The target was a MobA-like NTP transferase domain-containing protein from Myxococcia: MDRRPLLAIFVGGRSRRMGTHKGLLPTPGGSETIVESLVRLGREAGLDCALIGDAGPYWQLVPEAARIDDDPPNGGPLAGLRAAVRHALATGHSHLVAVACDMPYVTAEALREASEHPSSAAVLAPRQGPGAPWEPMLARYDAARLADVLDKTLVEQARSFQKLFEMVEVDRLPLSLAVARALRDWDEPGDIEP

The starting binder was a nanobody (VHH): EVQLVESGGGLVQPGGSLRLSCAASGFTIEDYPMSWVRQAPGKGLEWIGRIIFLDITLYNPSLKSLVTISRDNSKNTLYLQMNSLRAEDTATYYCARESRTGPRPPGDFDIWGQGTTVTVSS

Structure prediction before any mutation:
């Protein structure tokens, strides 16, 4: 059965300044946390959702999302991507789209663009311009093509997304207004009204 | 057997303050996101704010400066502190438990209290 793309919401890592999980911060509209907004937007875009990493703090808010631990534990963001890719394959999703839990400007339109843009590459990722780092978030990953590569990066201790992207074909997701806005960093939590 | 009971309402002068309580029974209040909602006479429901895991609070932006939500998990009780009350804050105030069944956007409530009435005399 051909399943919808998986939305992988990376919830690992904590800001030392925050002391808490960034996915619990309110969106600009005030009524939702960021993690609740991302799950809702993923559903609006036609995507099944999974939380990747330390999802225990979020179960109360979004019990409908799958919860996937990093593989291996504490292995950094590639360990999270590896776990997400394995889950996607096990559940019949050929692709996943990755977002971080500190992306308050993601829209369903941006998620649709990432999930639907035609490409046969292993990775479809945004890039702010020539020579800029690839953006690993709001990027689409081909689970079957990445499974063995991610196992190799773990063994060889290549732990960055940029190193992963040197090992596979990466195609550029066009920077539409929606995609560019989705990539905009939110101010530090102390800069937002609680 | 699951129940929410609000208390602390009454008559208050403009500019005054009031603290409402919501006692929960039949469930552990810490395990659920909880909200306060109000309904002014002849008006629809207005969401005030919510408290979630780690006692993080989120508020209706139009009310944020006027209200504070807290809870005491040892007493299984939710609180609403209201300050600088105005005549338009006259309403019945409800606490509500957010639903955890199925796909659930914030603000989907499965248990409501009967409400407590606050009247701000002008």
């Amino acid at each position: 059965m051909d399943r919808r793309p998986l939305l992988a919401i990376f919830v690992g890592g904590r800001s030392r300044r925050m002391g808490t999980h960034k996915g619990l911060l309110p969106t600009p509209g005030g009524s939702e946390t960021i993690v609740e907004s991302l799950v809702r937007l993923g559903r609006e875009a036609g995507l099944d959702c999974a939380l990747i990493g330390d999802a225990g703090p979020y179960w109360q808010l979004v019990p409908e999302a799958a919860r996937i631990d990093d593989d291996p534990p504490n292995g950094g963001p590639l360990a999270g991507l590896r776990a997400a890719v394995r889950h996607a394959l096990a559940t019949g999703h050929s692709h996943l789209v990755a977002v971080a839990c500190d992306m308050p400007y993601v829209t369903a339109e941006a998620l649709r663009e990432a999930s639907e843009h035609p490409s046969s590459a292993a990775v479809l990722a945004p890039r702010q311009g020539p020579g800029a780092p690839w953006e690993p978030m709001l990027a689409r990953y081909d689970a079957a093509r990445l499974a063995d590569v991610l196992d190799k990066t773990l063994v060889e201790q290549a732990r960055s997304f940029q190193k992963l992207f040197e090992m596979v074909e990466v195609d550029r997701l066009p920077l539409s207004l929606a995609v560019a806005r989705a990539l905009r960093d939110w101010d530090e939590p102390g800069d937002i009204e609680p | 057997e699951v129940q929410l009971v609000e208390s602390g309402g009454g008559l208050v002068q403009p500019g005054g303050s009031l603290r409402l309580s919501c006692a929960a029974s039949g469930f552990t209040i810490e395990d659920y996101p909880m909200s306060w909602v109000r309904q002014a006479p002849g008006k629809g429901l207005e969401w005030i704010g919510r408290i979630i895991f780690l006692d993080i609070t989120l508020y209706n932006p139009s009310l944020k400066s006027l209200v504070t939500i807290s809870r005491d998990n040892s007493k299984n009780t939710l609180y609403l502190q209201m300050n600088s009350l105005r005549a338009e804050d006259t309403a019945t105030y409800y606490c509500a438990r957010e639903s955890r069944t199925g796909p659930r956007p914030p603000g989907d409530f499965d248990i409501w209290g009967q409400g407590t009435t606050v009247t701000v005399s002008s």

Residues are numbered sequentially along each chain, not by an antibody scheme. All structures and outcomes described here were predicted, and none rests on a binding measurement.

The site on the target included the helical residues Leu24, Glu36, Pro57, Gln60 and Leu61, and a loop carrying Pro26, Ser31, Glu32 and Thr33. In the starting model, the binder's CDR1 gathered around target Gln60, with Glu30 and Asp31 making backbone hydrogen bonds and Pro33 resting against it. In CDR2, Arg50 formed a salt bridge with target Glu36 and a hydrogen bond to the backbone of target Ser31, while Ile52, Phe53, Ile56 and Leu58 supplied nonpolar contacts. Framework Trp47 lay against target Ser31, and Glu98 of CDR3 sat near the like charge of target Glu36. Each variant was built on the best design so far, the incumbent, and compared with it.

The swap F53V, in CDR2, was predicted to be advantageous. Binder Phe53 had leaned on target Pro57, whereas valine settled against target Leu24 and kept the backbone hydrogen bond to target Gln60. A compact, branched hydrophobic group may fit this nonpolar patch more easily than an aromatic ring. The variant became the incumbent.

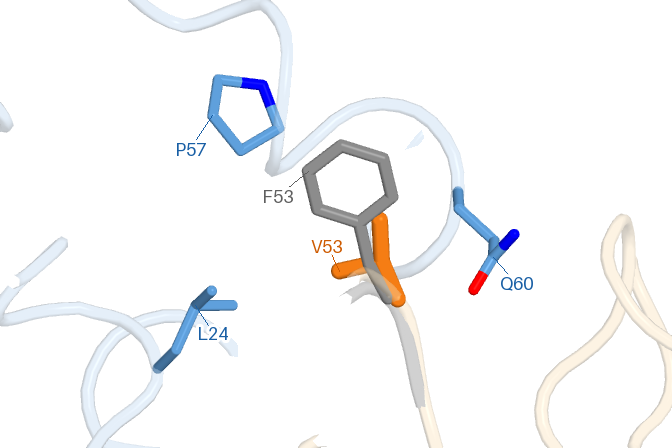
F53V beside target Leu24, Pro57 and Gln60, with the old side chain in gray, the new one in orange and target residues in blue. Only one of the repeated predictions is pictured each time, with dashes for its possible hydrogen bonds; the text goes by what most predictions agree on, which may be fewer bonds.

P106V, in CDR3, was predicted to be tolerated, with no clear gain or loss. The proline had contacted target Glu32, and the valine contacted neighboring Ser31 instead. Moving a small nonpolar contact along this polar loop was apparently an even trade, and the swap was not retained.

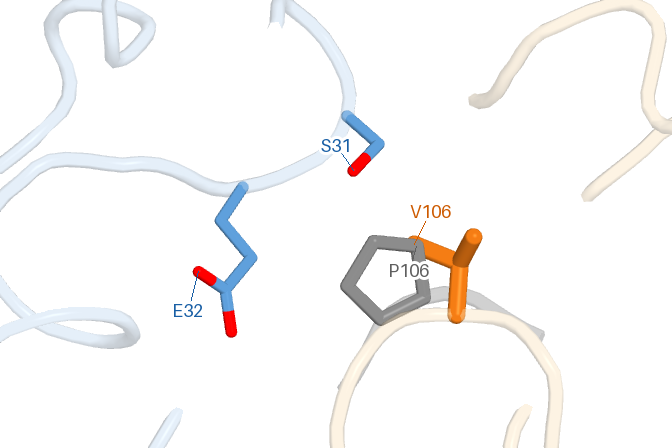
P106V next to target Ser31 and Glu32.

The calculation strongly disfavored R50H+I52V. No reliable bound arrangement emerged, so only the former contacts of these CDR2 residues offered clues. Histidine is shorter than arginine and mostly uncharged, making it an unlikely substitute in the bonds to target Glu36 and Ser31. Valine also trimmed a side chain that had rested on target Leu61. Either swap could have been responsible.

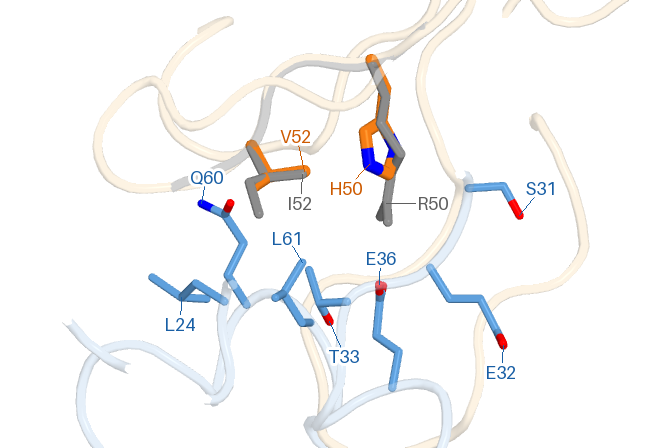
R50H+I52V laid onto the earlier design's pose, near target Ser31, Glu36 and Leu61.

P33T+V53S was predicted to be severely damaging, and the binder could not be placed with confidence. In the incumbent, Pro33 of CDR1 had lain against target Gln60, and Val53 of CDR2 against target Leu24. Both swaps put a hydroxyl group where a nonpolar side chain had been. Burying such groups without hydrogen-bond partners is costly, which may explain the result, although the two effects were not separated.

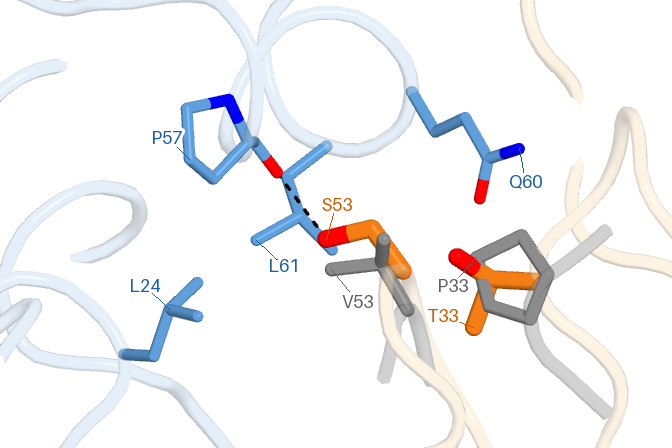
P33T+V53S with target Leu24, Pro57, Gln60 and Leu61.

V53A+R100L was disfavored by the calculation. Alanine at binder position 53 only grazed target Leu24, Pro57 and Gln60, without valine's packing or its backbone hydrogen bond. In CDR3, Arg100 had lain against target Trp59, and the leucine met target Gln60 instead. Alanine was plausibly too small to fill the space, but the CDR3 swap may also have contributed.

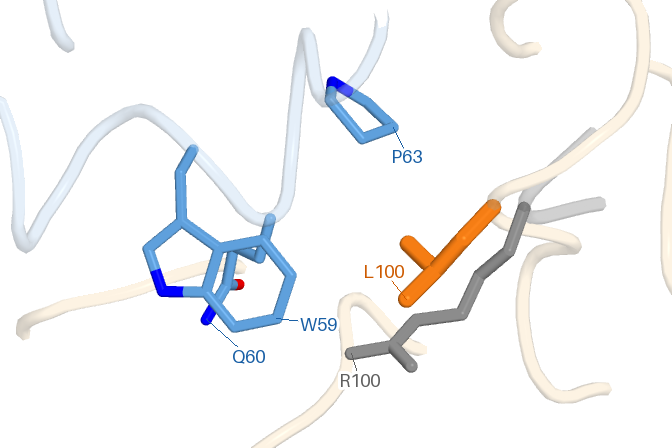
R100L near target Trp59, Gln60 and Pro63.

The pair E30R+R104Y was predicted to be damaging. Binder position 30 kept its hydrogen bond to target Gln60, as a bond made through the backbone can. In CDR3, Arg104 had donated a hydrogen bond to the backbone of target Leu61, whereas tyrosine merely brushed target Arg43. That loss was the more visible explanation, though a cost from reversing the charge in CDR1 could not be excluded.

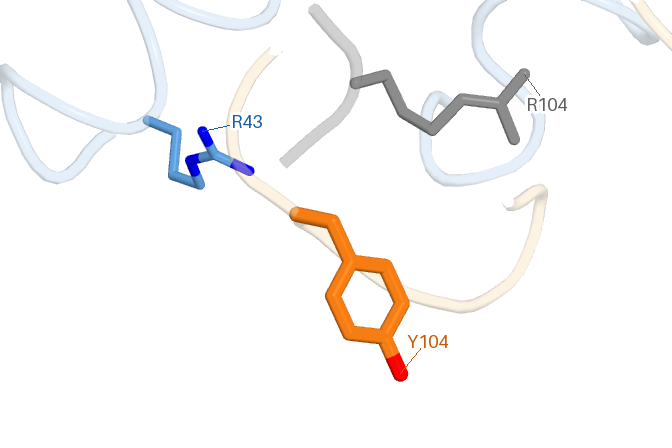
R104Y near target Arg43, with the old binder laid onto the new pose.

Y32H+R50W was heavily disfavored and yielded no dependable model of the complex. Tyr32 in CDR1 had made only marginal contact with target Gln60, while binder Arg50 had engaged target Ser31 and Glu36. Tryptophan is bulky and neutral and cannot form a salt bridge, so position 50 seemed the likelier source of the penalty.

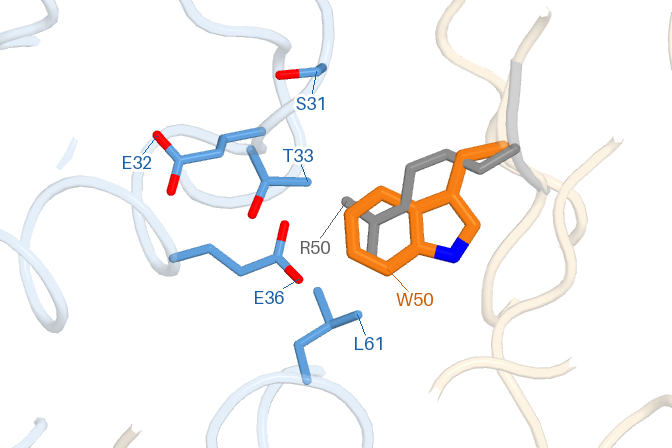
R50W laid onto the earlier design's pose, among target Ser31, Glu32, Thr33 and Glu36.

The calculation disfavored the single swap V53P. Proline contacted target Gln60 and Leu61 but gave up valine's contact with target Leu24 and its backbone hydrogen bond to Gln60. The disturbance reached CDR1, where Glu30 lost its hydrogen bond to that glutamine and Pro33 no longer rested on it. Proline lacks an amide hydrogen and restricts the backbone, so it may have upset the way both loops met Gln60.

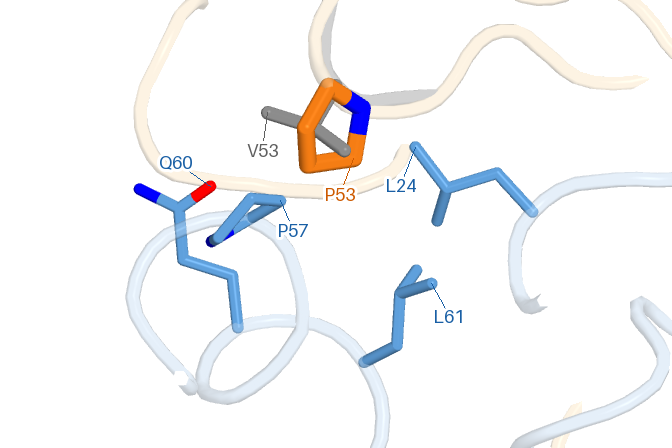
V53P among target Leu24, Pro57, Gln60 and Leu61.

G102P+P103F, in CDR3, was favored by the calculation. Neither original residue had made a consistent contact with the target. The new Phe103 lay against target Arg43, Pro102 lightly touched target Glu64, and binder Val53 gained packing against target Gln60. An aromatic ring suits arginine's flat charged head and aliphatic stem, and relocating the proline may have helped to present the ring. The swaps were not tested separately, and both entered the incumbent.

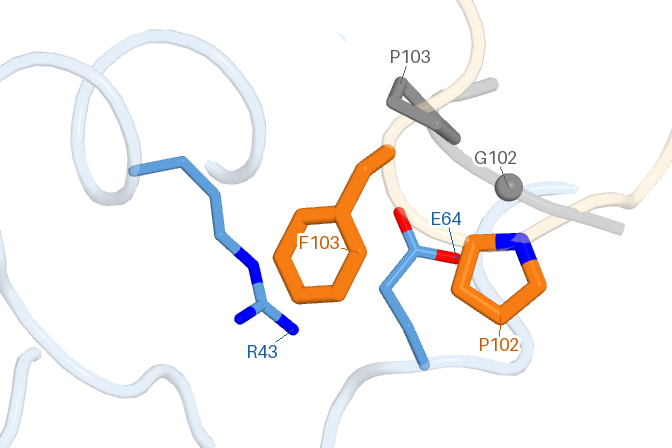
G102P+P103F beside target Arg43 and Glu64.

For I52K+L54D, in CDR2, the predicted effect was severely damaging, with no trustworthy placement of the binder. Ile52 had rested on target Leu61, and Leu54 had skimmed target His21 and Leu24. The swaps brought charged groups toward a largely nonpolar surface, which would probably do little to repay the cost of stripping away their water.

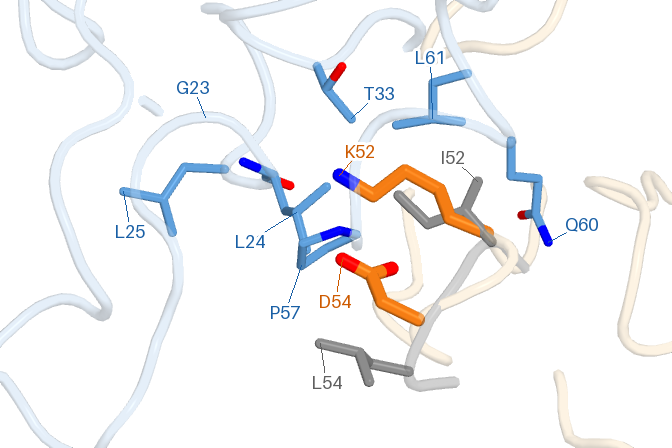
I52K+L54D laid onto the earlier design's pose, near target Leu24, Pro57, Gln60 and Leu61.

P33Y+I56L was strongly disfavored, and its position on the target remained uncertain. Binder Pro33 had fitted against target Gln60 and Leu61, where a much larger tyrosine might not find room. Binder Ile56 had contacted target Leu24. Leucine was the more conservative swap, but its different branching could also have mattered.

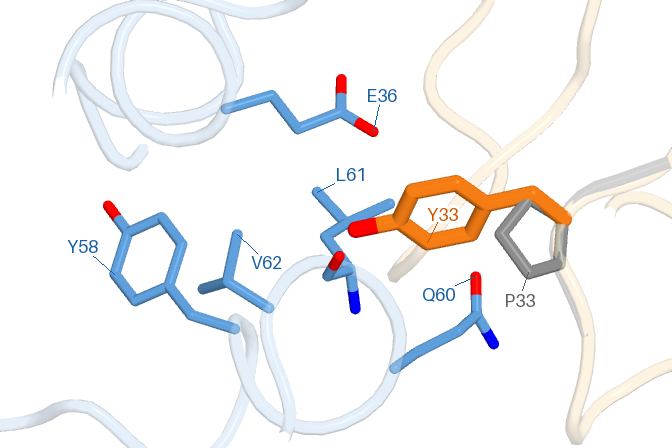
P33Y laid onto the earlier design's pose, near target Glu36, Gln60 and Leu61.

R50H+R104N was predicted to be highly damaging. It gave no convincing complex. Binder Arg50 had been paired with target Glu36, and in this incumbent Arg104 had formed a salt bridge with target Glu64 alongside its hydrogen bond to the backbone of target Leu61. The shorter, largely neutral replacements probably lacked both the reach and the charge to engage these acidic residues.

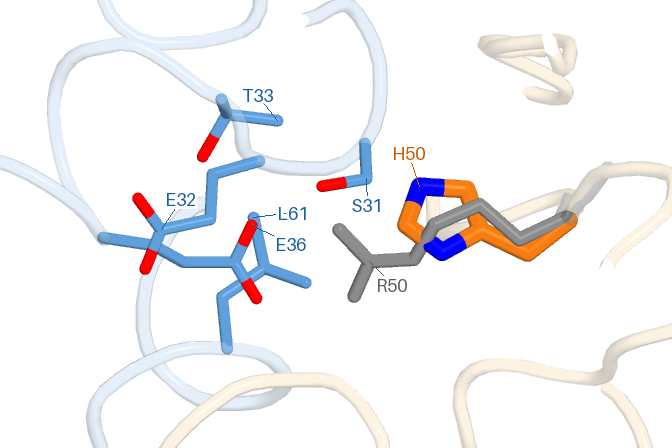
R50H laid onto the earlier design's pose, with target Ser31, Glu32, Thr33 and Glu36.

I56V+P106V was predicted to be advantageous. Val56 in CDR2 preserved the contact with target Leu24, while binder position 106 exchanged a faint contact with target Arg40 for faint ones with target Ser31 and Glu32. Elsewhere in CDR3, Pro102 settled against target Glu64, and Arg104 moved its salt bridge from target Glu64 to Glu36. That charge might ease the repulsion between target Glu36 and binder Glu98. P106V alone had been neutral, but in a different CDR3 sequence, so the gain could not be assigned to either swap. Both were carried forward.

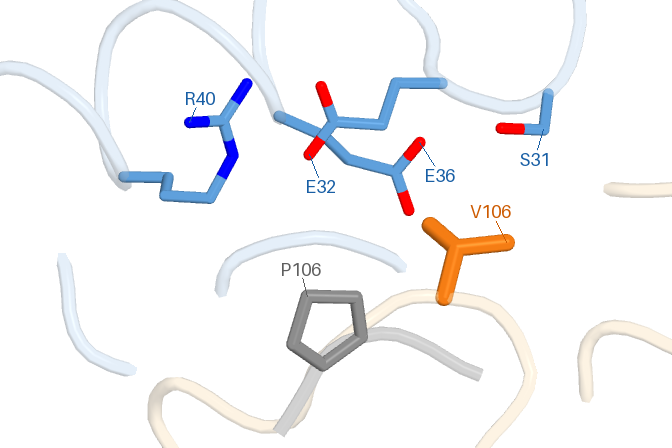
P106V with target Ser31, Glu32, Glu36 and Arg40.

The calculation strongly disfavored L58N, in CDR2. Leucine had nestled against target Pro26, Glu32 and Thr33, whereas asparagine made only glancing contact with target Leu24, Pro26 and Thr33. A new contact between binder Ile52 and target Leu24 did not compensate. Because this swap was made alone, it gave direct evidence that position 58 mattered, probably through hydrophobic packing against the target loop.

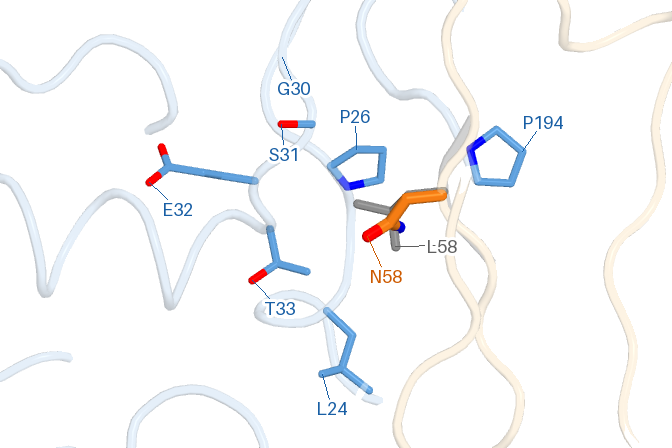
L58N beside target Leu24, Pro26, Glu32 and Thr33.

Severe damage was predicted for R50Y+L58I, for which no bound pose could be trusted. Tyrosine could not reproduce the salt bridge from binder Arg50 to target Glu36. Isoleucine kept position 58 hydrophobic but changed the shape presented to target Pro26, Glu32 and Thr33. The result resembled those of the other variants lacking Arg50, though each included a second swap.

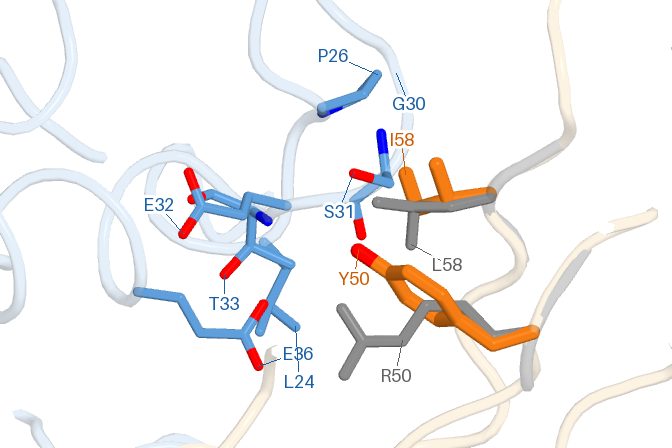
R50Y+L58I laid onto the earlier design's pose, near target Pro26, Ser31, Glu32, Thr33 and Glu36.

R100Q, in CDR3, was predicted to be tolerated, leaving the design about level with the incumbent. Arginine and glutamine alike only skirted target Trp59, Gln60 and Pro63, consistent with a peripheral position. Binder Arg104 lost its salt bridge to target Glu36 without an evident penalty, which suggested that this bridge was not essential. The swap was not adopted.

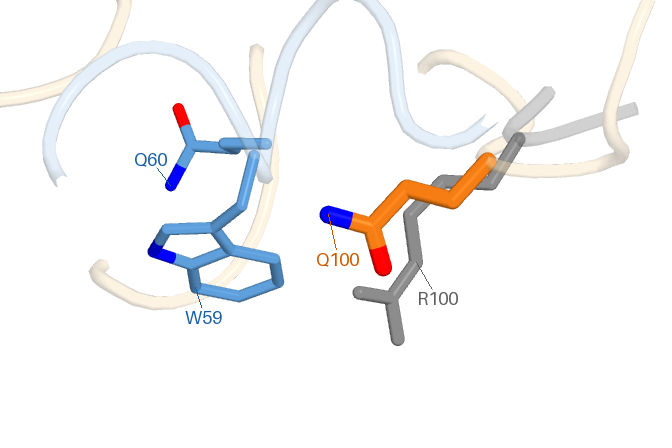
R100Q next to target Trp59 and Gln60.

Y32I+Y59K was disfavored by the calculation. Before and after the swaps, position 32 in CDR1 made slight contact with target Gln60, as did position 59 in CDR2 with target Gly30. However, binder Glu30 and Asp31 lost their backbone hydrogen bonds to Gln60, and Pro33 lost its packing there. Tyr32 may have supported the shape of CDR1, although a contribution from Y59K remained possible.

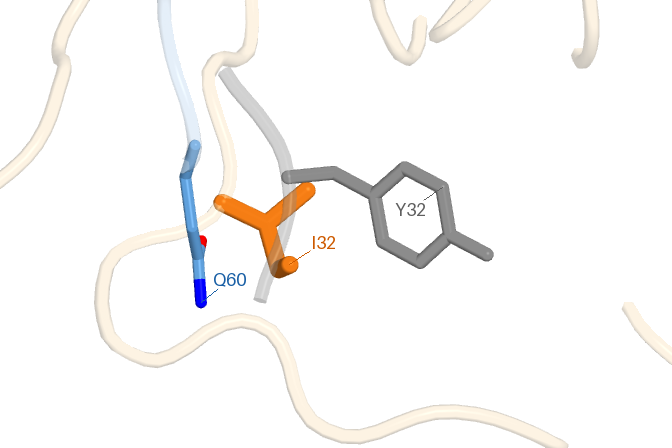
Y32I beside target Gln60.

The best design overall carried F53V+I56V+G102P+P103F+P106V: EVQLVESGGGLVQPGGSLRLSCAASGFTIEDYPMSWVRQAPGKGLEWIGRIIVLDVTLYNPSLKSLVTISRDNSKNTLYLQMNSLRAEDTATYYCARESRTPFRPVGDFDIWGQGTTVTVSS

The calculation favored it over the starting nanobody by a large margin, although its interface was modelled with only moderate confidence.

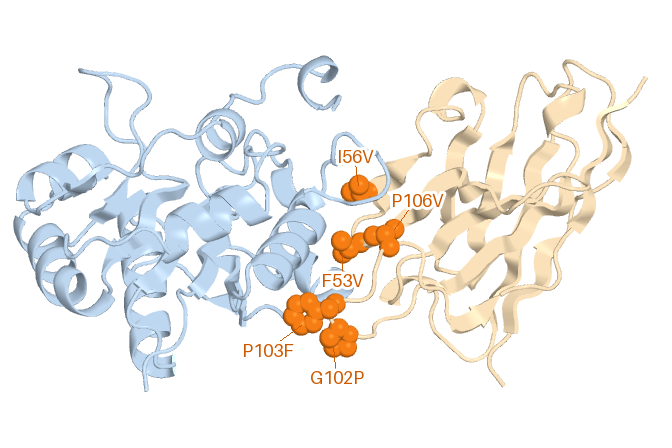
The whole final complex, with the target in pale blue, the binder in pale orange and the side chains that differ from the start as orange spheres.

Against this target, the predictions favored a hydrophobic CDR2 surface with an arginine beside it. Binder Leu58 covered target Pro26, Glu32 and Thr33, Ile52 met target Leu61, and Val53 and Val56 met target Leu24. At position 53, valine was preferred to both phenylalanine and proline. Binder Arg50 supplied a long, positive side chain for target Glu36 and the Ser31 backbone, and every variant lacking it was strongly disfavored, though none changed it alone.

The predictions also favored a CDR1 that held target Gln60 through the backbone at Glu30 and Asp31 and a compact Pro33, with Tyr32 retained. In CDR3, they favored Pro102 and an aromatic Phe103 together against target Glu64 and Arg43, with Arg104 reaching the backbone of target Leu61. Binder positions 100 and 106 were more permissive. The changes to avoid, several of them inferred from paired swaps, were polar or charged groups in the hydrophobic CDR2 surface, loss of Arg50 or Arg104, extra bulk at position 33, and swaps that loosened the backbone hydrogen bonds around target Gln60.